# Substitutions in a nanobody against TusB

The target is the sulfurtransferase complex subunit TusB from Oceanospirillales.

Target sequence: MTTLHLILASSASGIAALPELTAPGDAILLASDGCYLFPEIPDSVPCYVLSQDAAVRGLSYPQDVRLIQDEEWLNLTLSFDNQVSWL

Starting nanobody, numbered sequentially along the chain: QVQLVESGGGSVQAGGSLRLSCAASGSISSIKTMGWFRQAPGKEREGVAALEVVIGQPYYADSVKGRFTVSLDNAKNTVYLQMNSLKPEDTALYYCAAAVRLLRYPLPAEDYDYWGQGTQVTVSA

Predicted starting complex, target first:
Amino acid sequence: MTTLHLILASSASGIAALPELTAPGDAILLASDGCYLFPEIPDSVPCYVLSQDAAVRGLSYPQDVRLIQDEEWLNLTLSFDNQVSWL
Amino acid sequence: QVQLVESGGGSVQAGGSLRLSCAASGSISSIKTMGWFRQAPGKEREGVAALEVVIGQPYYADSVKGRFTVSLDNAKNTVYLQMNSLKPEDTALYYCAAAVRLLRYPLPAEDYDYWGQGTQVTVSA
């Protein structure tokens, strides 16, 4: 069972449990203010970022971070068994 | 089960081009990541390129960036490796591999589930 973790939280405290709840085959998607939390994301699973949300916030990332558009977000979500939102 | 069959290998002079193909069959709907690997005699197998199937995100080893391009033909369930500006150091047995999950690091080999038999690429000076 695989989970897409949608990170919307505005602070690191909102995702403090993320490392314990992330399993092999999961992925993390940063959106909205969650785009600021990249430094807090576990390095054990792929990390995606909504490109537009990062752009409007003036954020950039290492080259191995996966920037995606809305279409790709929908396709990505459908490829997982679950989605969990972190507010 | 997934079967992977590589083709397109051969001999070419330095500066030349080749296109490798990897046709996937079997339970291919489970595949999340496709990778290309190579092994030269006396060396460890190394990741060359990879492609996340769902979103089309490519990855390249630094040694091949700008020269190699990975792509997918969904209608044929075939992944390609276009290799341009080939160098003698690209000489190796090239393998296709597939993983049934997204990988944090898609160039290391350890999490790939299925492997092809390999196709030889030889680049002469």
């Amino acid at each position: 069972m695989t989970t897409l973790h949608l990170i919307l939280a505005s602070s690191a405290s909102g995702i403090a449990a993320l490392p314990e709840l992330t399993a092999p085959g999961d992925a993390i998607l940063l959106a909205s203010d969650g785009c600021y939390l990249f430094p807090e994301i576990p390095d054990s699973v792929p990390c995606y970022v909504l490109s537009q949300d990062a752009a409007v916030r003036g954020l950039s990332y290492p080259q191995d971070v996966r920037l995606i558009q809305d279409e790709e977000w929908l396709n990505l979500t459908l490829s997982f068994d679950n989605q969990v939102s972190w507010l | 089960q997934v079967q992977l069959v590589e083709s397109g290998g051969g001999s070419v002079q330095a500066g030349g081009s080749l296109r490798l193909s990897c046709a996937a069959s079997g339970s291919i709907s489970s595949i999340k990541t496709m990778g290309w690997f190579r092994q030269a005699p006396g060396k460890e197998r190394e990741g060359v390129a990879a492609l996340e199937v769902v979103i089309g995100q490519p990855y390249y080893a630094d040694s091949v960036k700008g020269r190699f391009t990975v792509s997918l033909d969904n209608a044929k369930n075939t992944v390609y490796l276009q290799m341009n500006s080939l160098k003698p150091e690209d000489t190796a047995l090239y393998y296709c591999a597939a993983a049934v999950r997204l990988l944090r690091y898609p160039l290391p080999a350890e999490d790939y589930d299925y492997w092809g038999q390999g196709t030889q690429v030889t680049v002469s000076a």

Every structure and binding effect here is a computed estimate, and none has been measured.

1. How does Y59D/V100L change predicted binding to the target? It boosts it, and this candidate becomes the baseline. In the binder's CDR2 loop, Y59 packs against and hydrogen-bonds to target R66, whereas the negatively charged D59 forms a salt bridge with it. Binder Q57 also gains a hydrogen bond to the backbone of target L67. Position 100, in CDR3, makes no lasting contact either way. The charge pair may help, but the two substitutions cannot be separated.

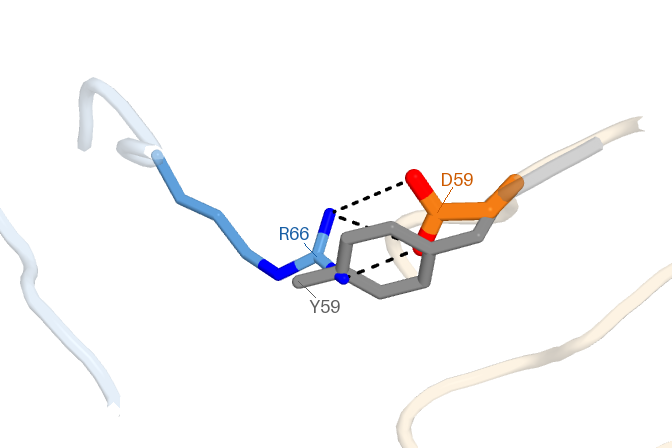
Y59D beside target R66, with the old side chain gray, the new one orange and target residues blue. Dashes in these pictures mark polar contacts in a single prediction; the text goes by what most predictions agree on, which may be fewer bonds.

2. Is predicted binding lost with V54A/L102V/R104K? No, it is gained, and all three are carried forward. In CDR3, K104 keeps the arginine's salt bridges to target D43 and D64, though with fewer backbone hydrogen bonds. V102 still rests on target P46 and F80 but leaves Y48, and A54 in CDR2 only grazes target N75 and S79, where valine packed. Since contacts are mostly lost, they do not explain the gain.

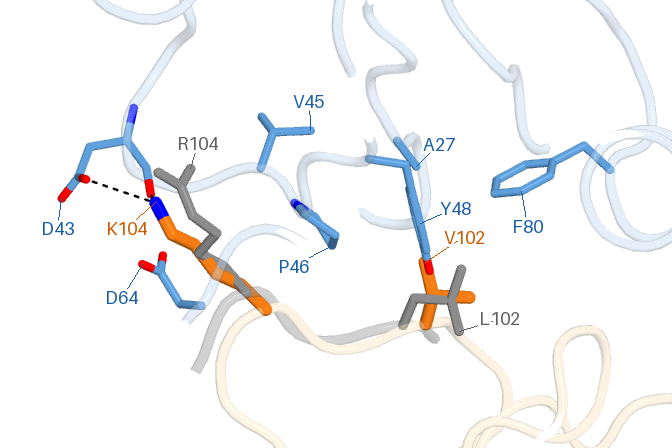
R104K and L102V near target D43, P46, Y48, D64 and F80.

3. Does the Q57M/L103W candidate gain or lose affinity? Neither; predicted affinity is about unchanged, and the baseline stays. M57 gives up glutamine's hydrogen bonds to target E72 and the L67 backbone, and lies against target R66 instead. The large ring of W103 reaches target P24, and its backbone hydrogen-bonds to R66. Binder D59 loses its salt bridge, so gains and losses may cancel.

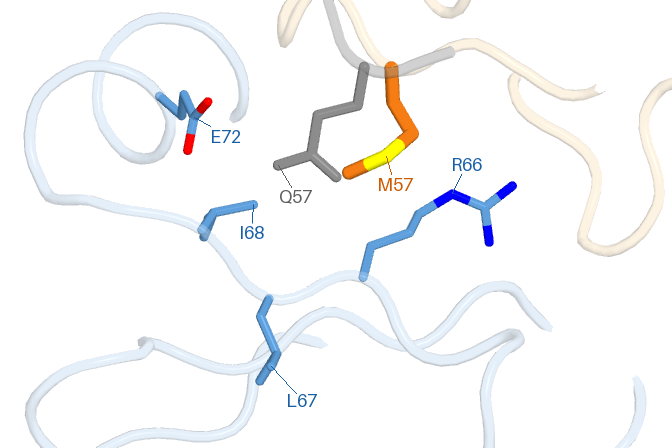
Q57M with target R66, L67, I68 and E72.

4. Which word fits the predicted binding of Q57M/D59H, stronger or weaker? Stronger, making this the new baseline. M57 again trades its hydrogen bonds for packing on target R66, and H59 replaces the salt bridge with packing on the same arginine. Binder E52 packs there too, and the backbone of binder L103 hydrogen-bonds to it. Enclosing the long arginine side chain may be worth more than a second charge pair.

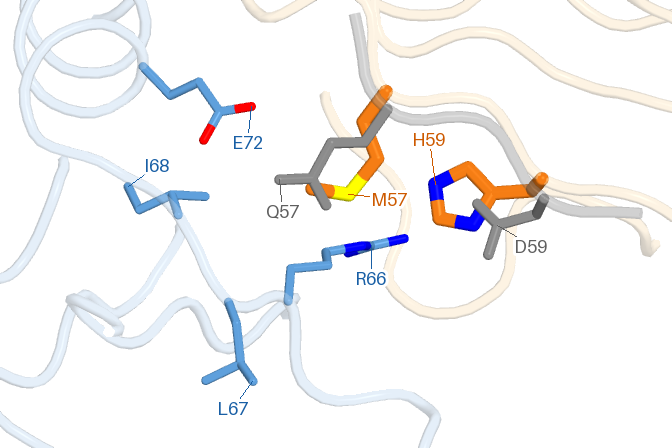
Q57M and D59H around target R66, L67, I68 and E72.

5. Would E52A/V102I/K104F help or hurt the interaction? It is predicted to hurt greatly, and the candidate is dropped. No reliable pose emerges, so only the old contacts can be read. In the baseline, E52 hydrogen-bonds to target Y48 and pairs with R66, while K104 pairs with target D43 and D64. Losing both charges is a likelier cause than modestly enlarging V102, which sits on target P46 and F80.

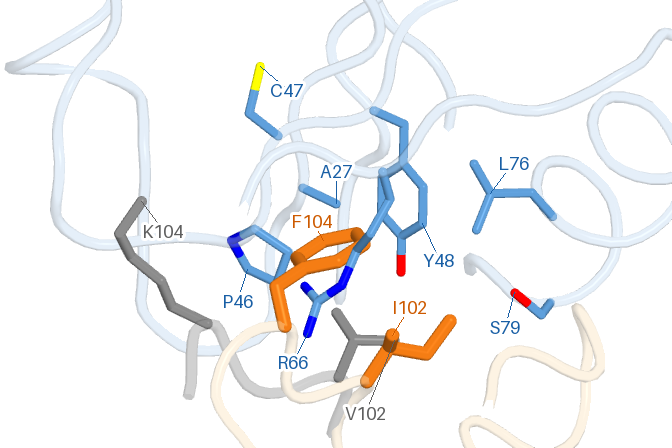
K104F and V102I laid onto the baseline pose, near target P46, Y48 and R66.

6. Does H59W/K104T weaken or strengthen the modelled association? It weakens it sharply, so the baseline holds. W59 leaves target R66 and merely brushes D64. T104 still touches target V45 and P46, but it is short and uncharged, and the salt bridges to D43 and D64 disappear. Either loss could contribute.

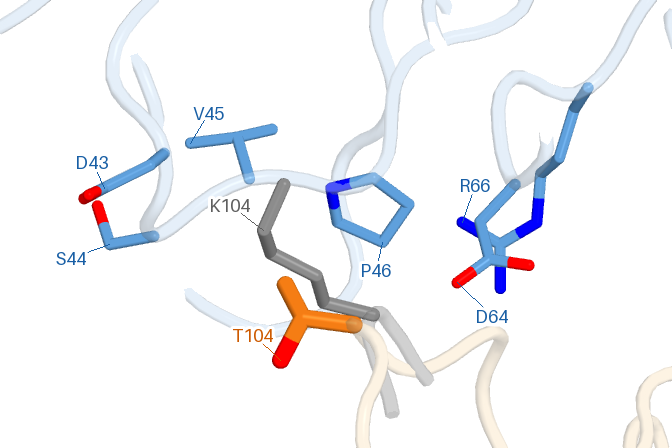
K104T beside target D43, V45, P46 and D64.

7. What does H59Y/R101Y/Y105G do to predicted binding? It erodes it severely, and none of the three is kept. Y59 adds a hydrogen bond to target R66, and Y101 in CDR3 extends from target G25 to P24. G105, however, has no side chain to replace the tyrosine ring on target D64, and binder K104 stops packing on D43. Glycine may also loosen the loop, though its share of the loss is unknown.

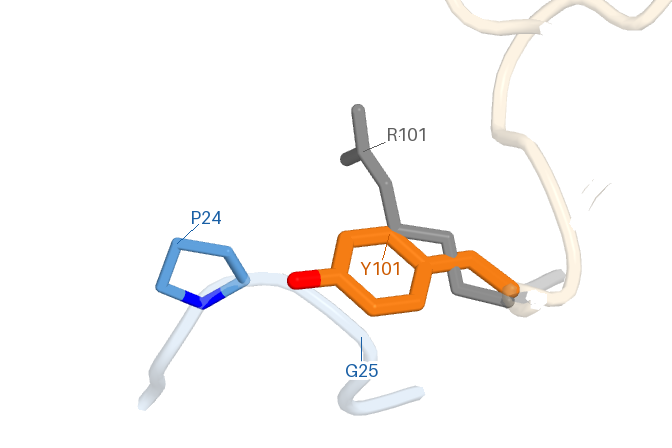
R101Y next to target P24 and G25.

8. Is binding expected to be lost with E52Q/L103F/Y105T? Yes, it declines steeply in the prediction, and the baseline is unchanged. With no dependable pose, the new contacts are unknown. Q52 resembles glutamate in shape but lacks the charge for a salt bridge to target R66, and T105 removes the ring that lay on target D64. F103 is a less obvious suspect, since the bond from that position to R66 uses the backbone.

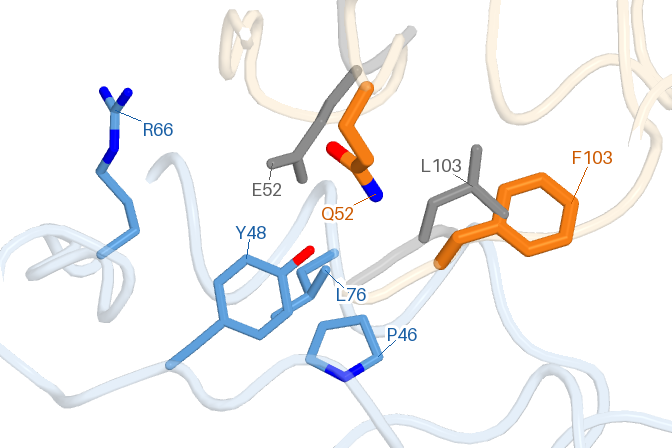
E52Q and L103F near target P46, Y48, R66 and L76.

9. Does the I55V/P106L candidate gain or lose predicted affinity? It loses affinity and is set aside. I55 in CDR2 fits against target Y48 and the helix residues E72, N75 and L76. Valine, one carbon smaller, retains only E72 and L76, which suggests an underfilled site. Position 106 hardly reaches target R66 either way, but removing proline could alter CDR3, where K104 loses packing on target D43 and V45.

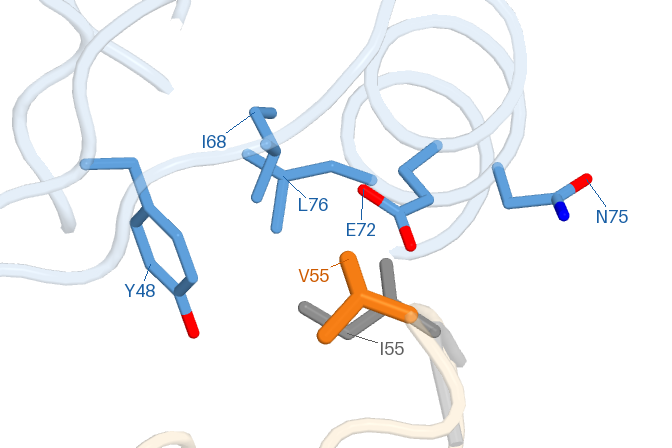
I55V against target Y48, E72, N75 and L76.

10. Is predicted binding stronger or weaker with R101V/L103W/P108E? Stronger, and the candidate becomes the baseline. V101 touches target G25 as arginine did, while W103 adds packing on target P24 and keeps the backbone bond to R66. Position 108 has no stable contact before or after. Binder K104 and Y105 gain hydrogen bonds to the target's D43 backbone and D64, respectively, although V102 slips off P46 and F80. CDR3 may be better seated overall, but W103 came with no gain in candidate 3 and cannot take sole credit.

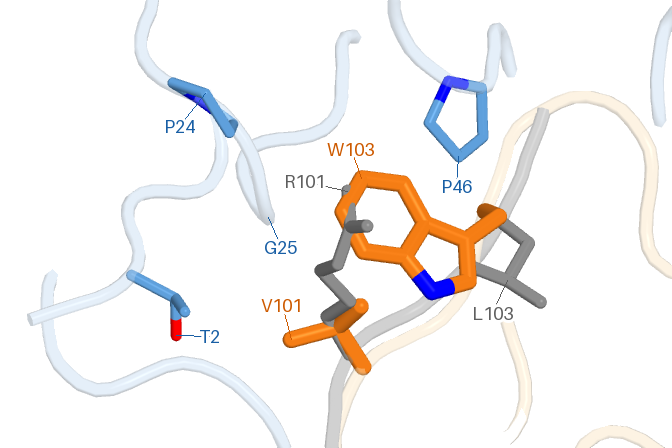
L103W and R101V beside target T2, P24, G25 and P46.

11. Would V101L/Y105F help or hurt predicted binding? Neither, really, so the baseline remains. L101 covers target G25 much as valine does. F105 still packs on target D64 but has no hydroxyl to hydrogen-bond with it, and binder W103 loses touch with P24. The ring at 105 seems to matter more than its hydroxyl.

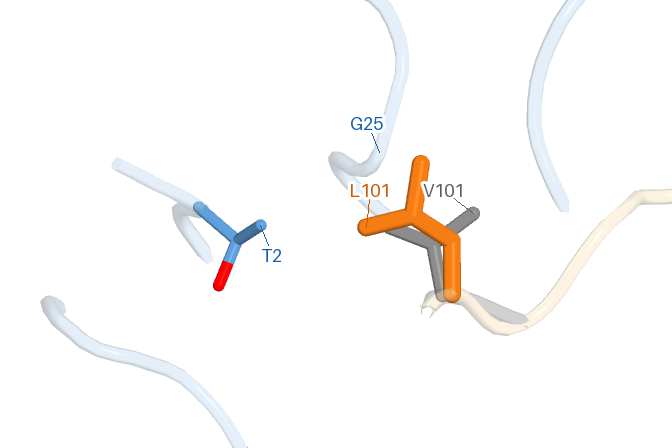
V101L near target T2 and G25.

12. Does E52D/V101Q/V102M weaken or strengthen the predicted association? It weakens it, and the candidate is not kept. D52 preserves the hydrogen bond to target Y48 and the salt bridge to R66, but packs on neither. Q101 trades target G25 for a hydrogen bond to the S44 backbone, and M102 settles on P46. The binder shifts, with I55 moving from target E72 and N75 toward S79 and F80, and M57 leaving R66. The shorter acid may keep its partners only at the expense of the surrounding fit.

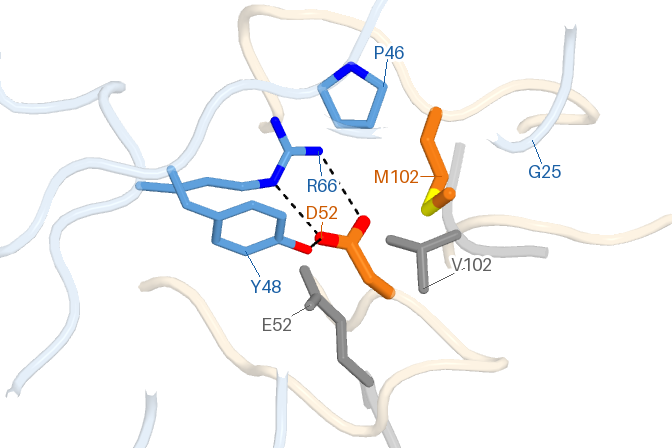
E52D and V102M with target G25, P46, Y48 and R66.

13. How does V102P/K104R affect predicted binding? It erodes it heavily, leaving the baseline in place. P102 packs on target G25 and P46, more contact than valine makes, but proline restricts the loop's backbone. R104 keeps the salt bridge to target D64, loses the hydrogen bond to the D43 backbone and brings its positive charge near target R66. Binder Y105 also loses its hydrogen bond to D64. Loop strain and repulsion are both plausible.

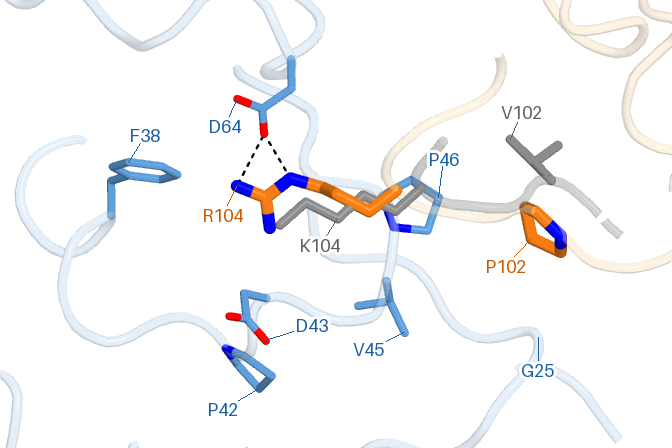
K104R and V102P near target G25, D43, V45, P46 and D64.

14. Is predicted binding lost with V101Y/V102P? Yes, it falls a long way, and both are discarded. Y101 adds target T2 to its contact with G25, and P102 meets target G25 and F80. Meanwhile binder W103 leaves P24, and Y105 again loses its bond to D64. K104 is retained here, which strengthens the suspicion that proline distorts CDR3, although Y101 also appeared in a much poorer candidate earlier.

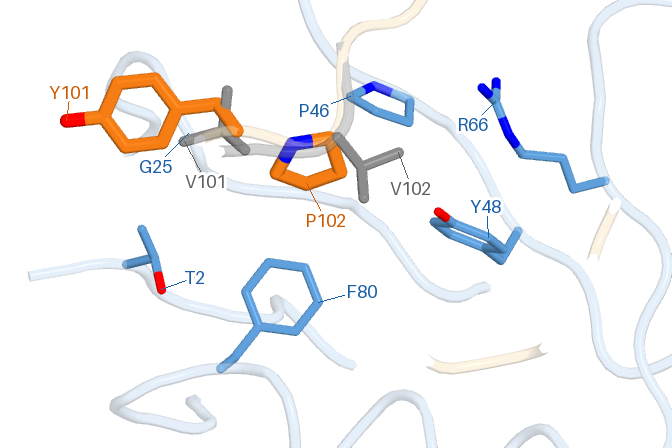
V102P and V101Y among target T2, G25, P46 and F80.

15. Does the I55T/W103Y/P106F candidate gain or lose affinity? It is predicted to lose a great deal and is not carried forward. The smaller, polar T55 only skims target Y48, L76 and S79. Y103 packs on target S44 instead of P24. F106 gains extensive contact with target Q63 through R66, including a backbone hydrogen bond to D64, but the pose moves and binder K104 leaves V45 and P46. The new contacts apparently do not make up for those displaced.

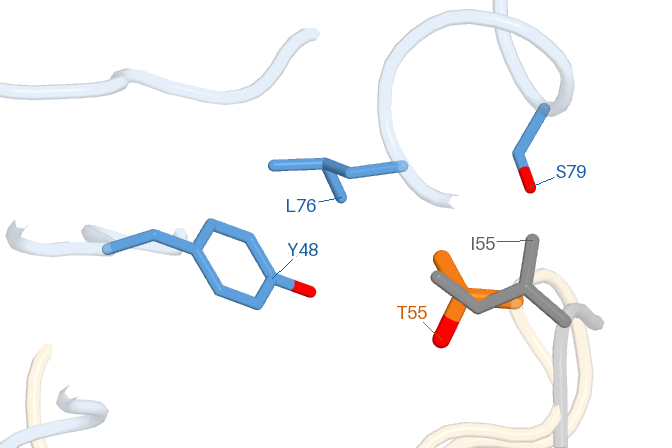
I55T with target Y48, L76 and S79, the old binder laid onto the new pose.

16. Would the predicted binding of K32Y/E52N/V102T be called stronger or weaker? Far weaker, so the baseline stands. The candidate has no trustworthy pose. In the baseline, K32 in CDR1 scarcely touches target S79, and V102 makes only glancing contacts, whereas E52 engages both target Y48 and R66. All three candidates that neutralize position 52 lack a reliable pose, which implicates the lost charge, though each carries other substitutions.

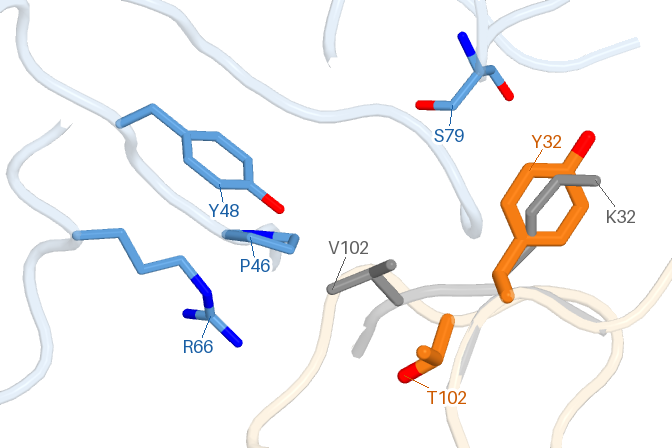
V102T and K32Y laid onto the baseline pose, near target P46, Y48, R66 and S79.

17. Would L100P/V102P/K104R help or hurt? The prediction is that it hurts badly, and the baseline is retained. Position 100 stays away from the target, while P102 packs on target P46 and F80. R104 keeps the D64 salt bridge and moves its hydrogen bond from the backbone of target D43 to that of V45. Binder W103 loses P24, and Y105 loses its bond to D64. No close approach of like charges appears this time, so proline's effect on the loop is the more consistent explanation.

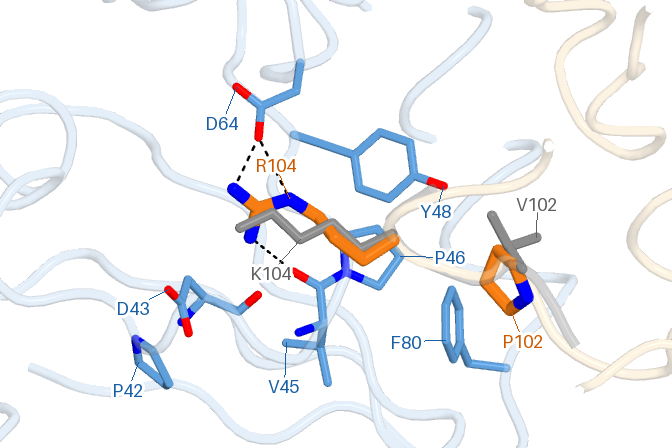
K104R and V102P beside target D43, V45, P46, D64 and F80.

18. Does V102L/K104R weaken or strengthen the computed association? It weakens it, and the baseline stays. L102 packs on target P46, and R104 holds the D64 salt bridge but loses the D43 backbone bond. Packing is also lost between binder E52 and target R66, I55 and E72, and V101 and G25, perhaps because the larger pair seats less well. The decline is milder than in candidate 13, which differs only by having proline at 102, so leucine is the better tolerated of the two.

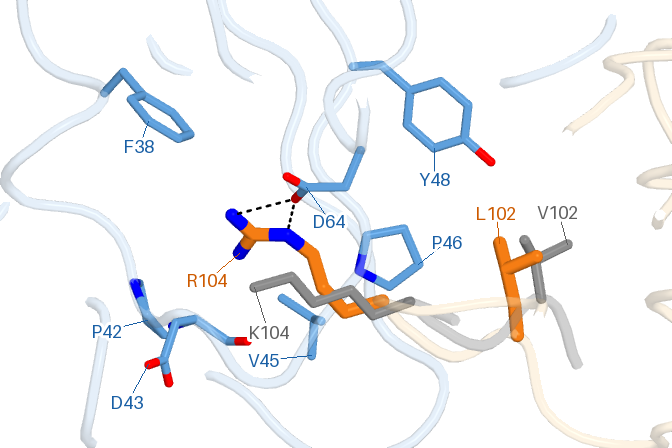
K104R and V102L near target D43, V45, P46, Y48 and D64.

The best design is candidate 10, which has a confidently modelled interface and is predicted to bind far better than the starting nanobody. It carries V54A/Q57M/Y59H/V100L/R101V/L102V/L103W/R104K/P108E.

Final sequence: QVQLVESGGGSVQAGGSLRLSCAASGSISSIKTMGWFRQAPGKEREGVAALEVAIGMPHYADSVKGRFTVSLDNAKNTVYLQMNSLKPEDTALYYCAAALVVWKYPLEAEDYDYWGQGTQVTVSA

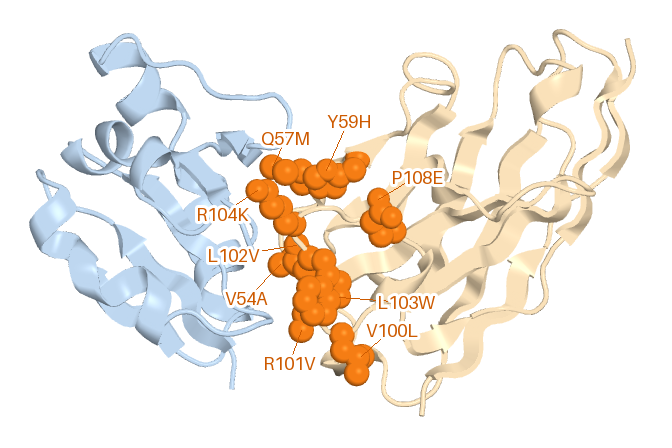
The final complex, with the target pale blue, the binder pale orange and side chains that differ from the start shown as orange spheres.

Against this target, the predictions favor a binder that surrounds target R66 and reaches the acidic loop residues D43 and D64. In CDR2, that means glutamate at 52 for both its charge and its reach to target R66 and Y48, with methionine at 57 and histidine at 59 packing on the arginine. Isoleucine at 55 supplies the hydrophobic bulk to span target Y48 and the neighboring helix.

In CDR3, they favor lysine at 104, pairing with target D64 and lying along D43, V45 and P46, and an aromatic ring at 105, either tyrosine or phenylalanine. Tryptophan at 103 reaches target P24 while its backbone bonds to R66. Valine or leucine suits 101, and valine suits 102.

The predictions disfavor neutralizing or shortening 52, shrinking 55 or removing the ring at 105. They also disfavor an uncharged residue or arginine at 104, proline at 102, and replacing the proline at 106. Because every candidate combines substitutions, most of these preferences are inferred from patterns across candidates.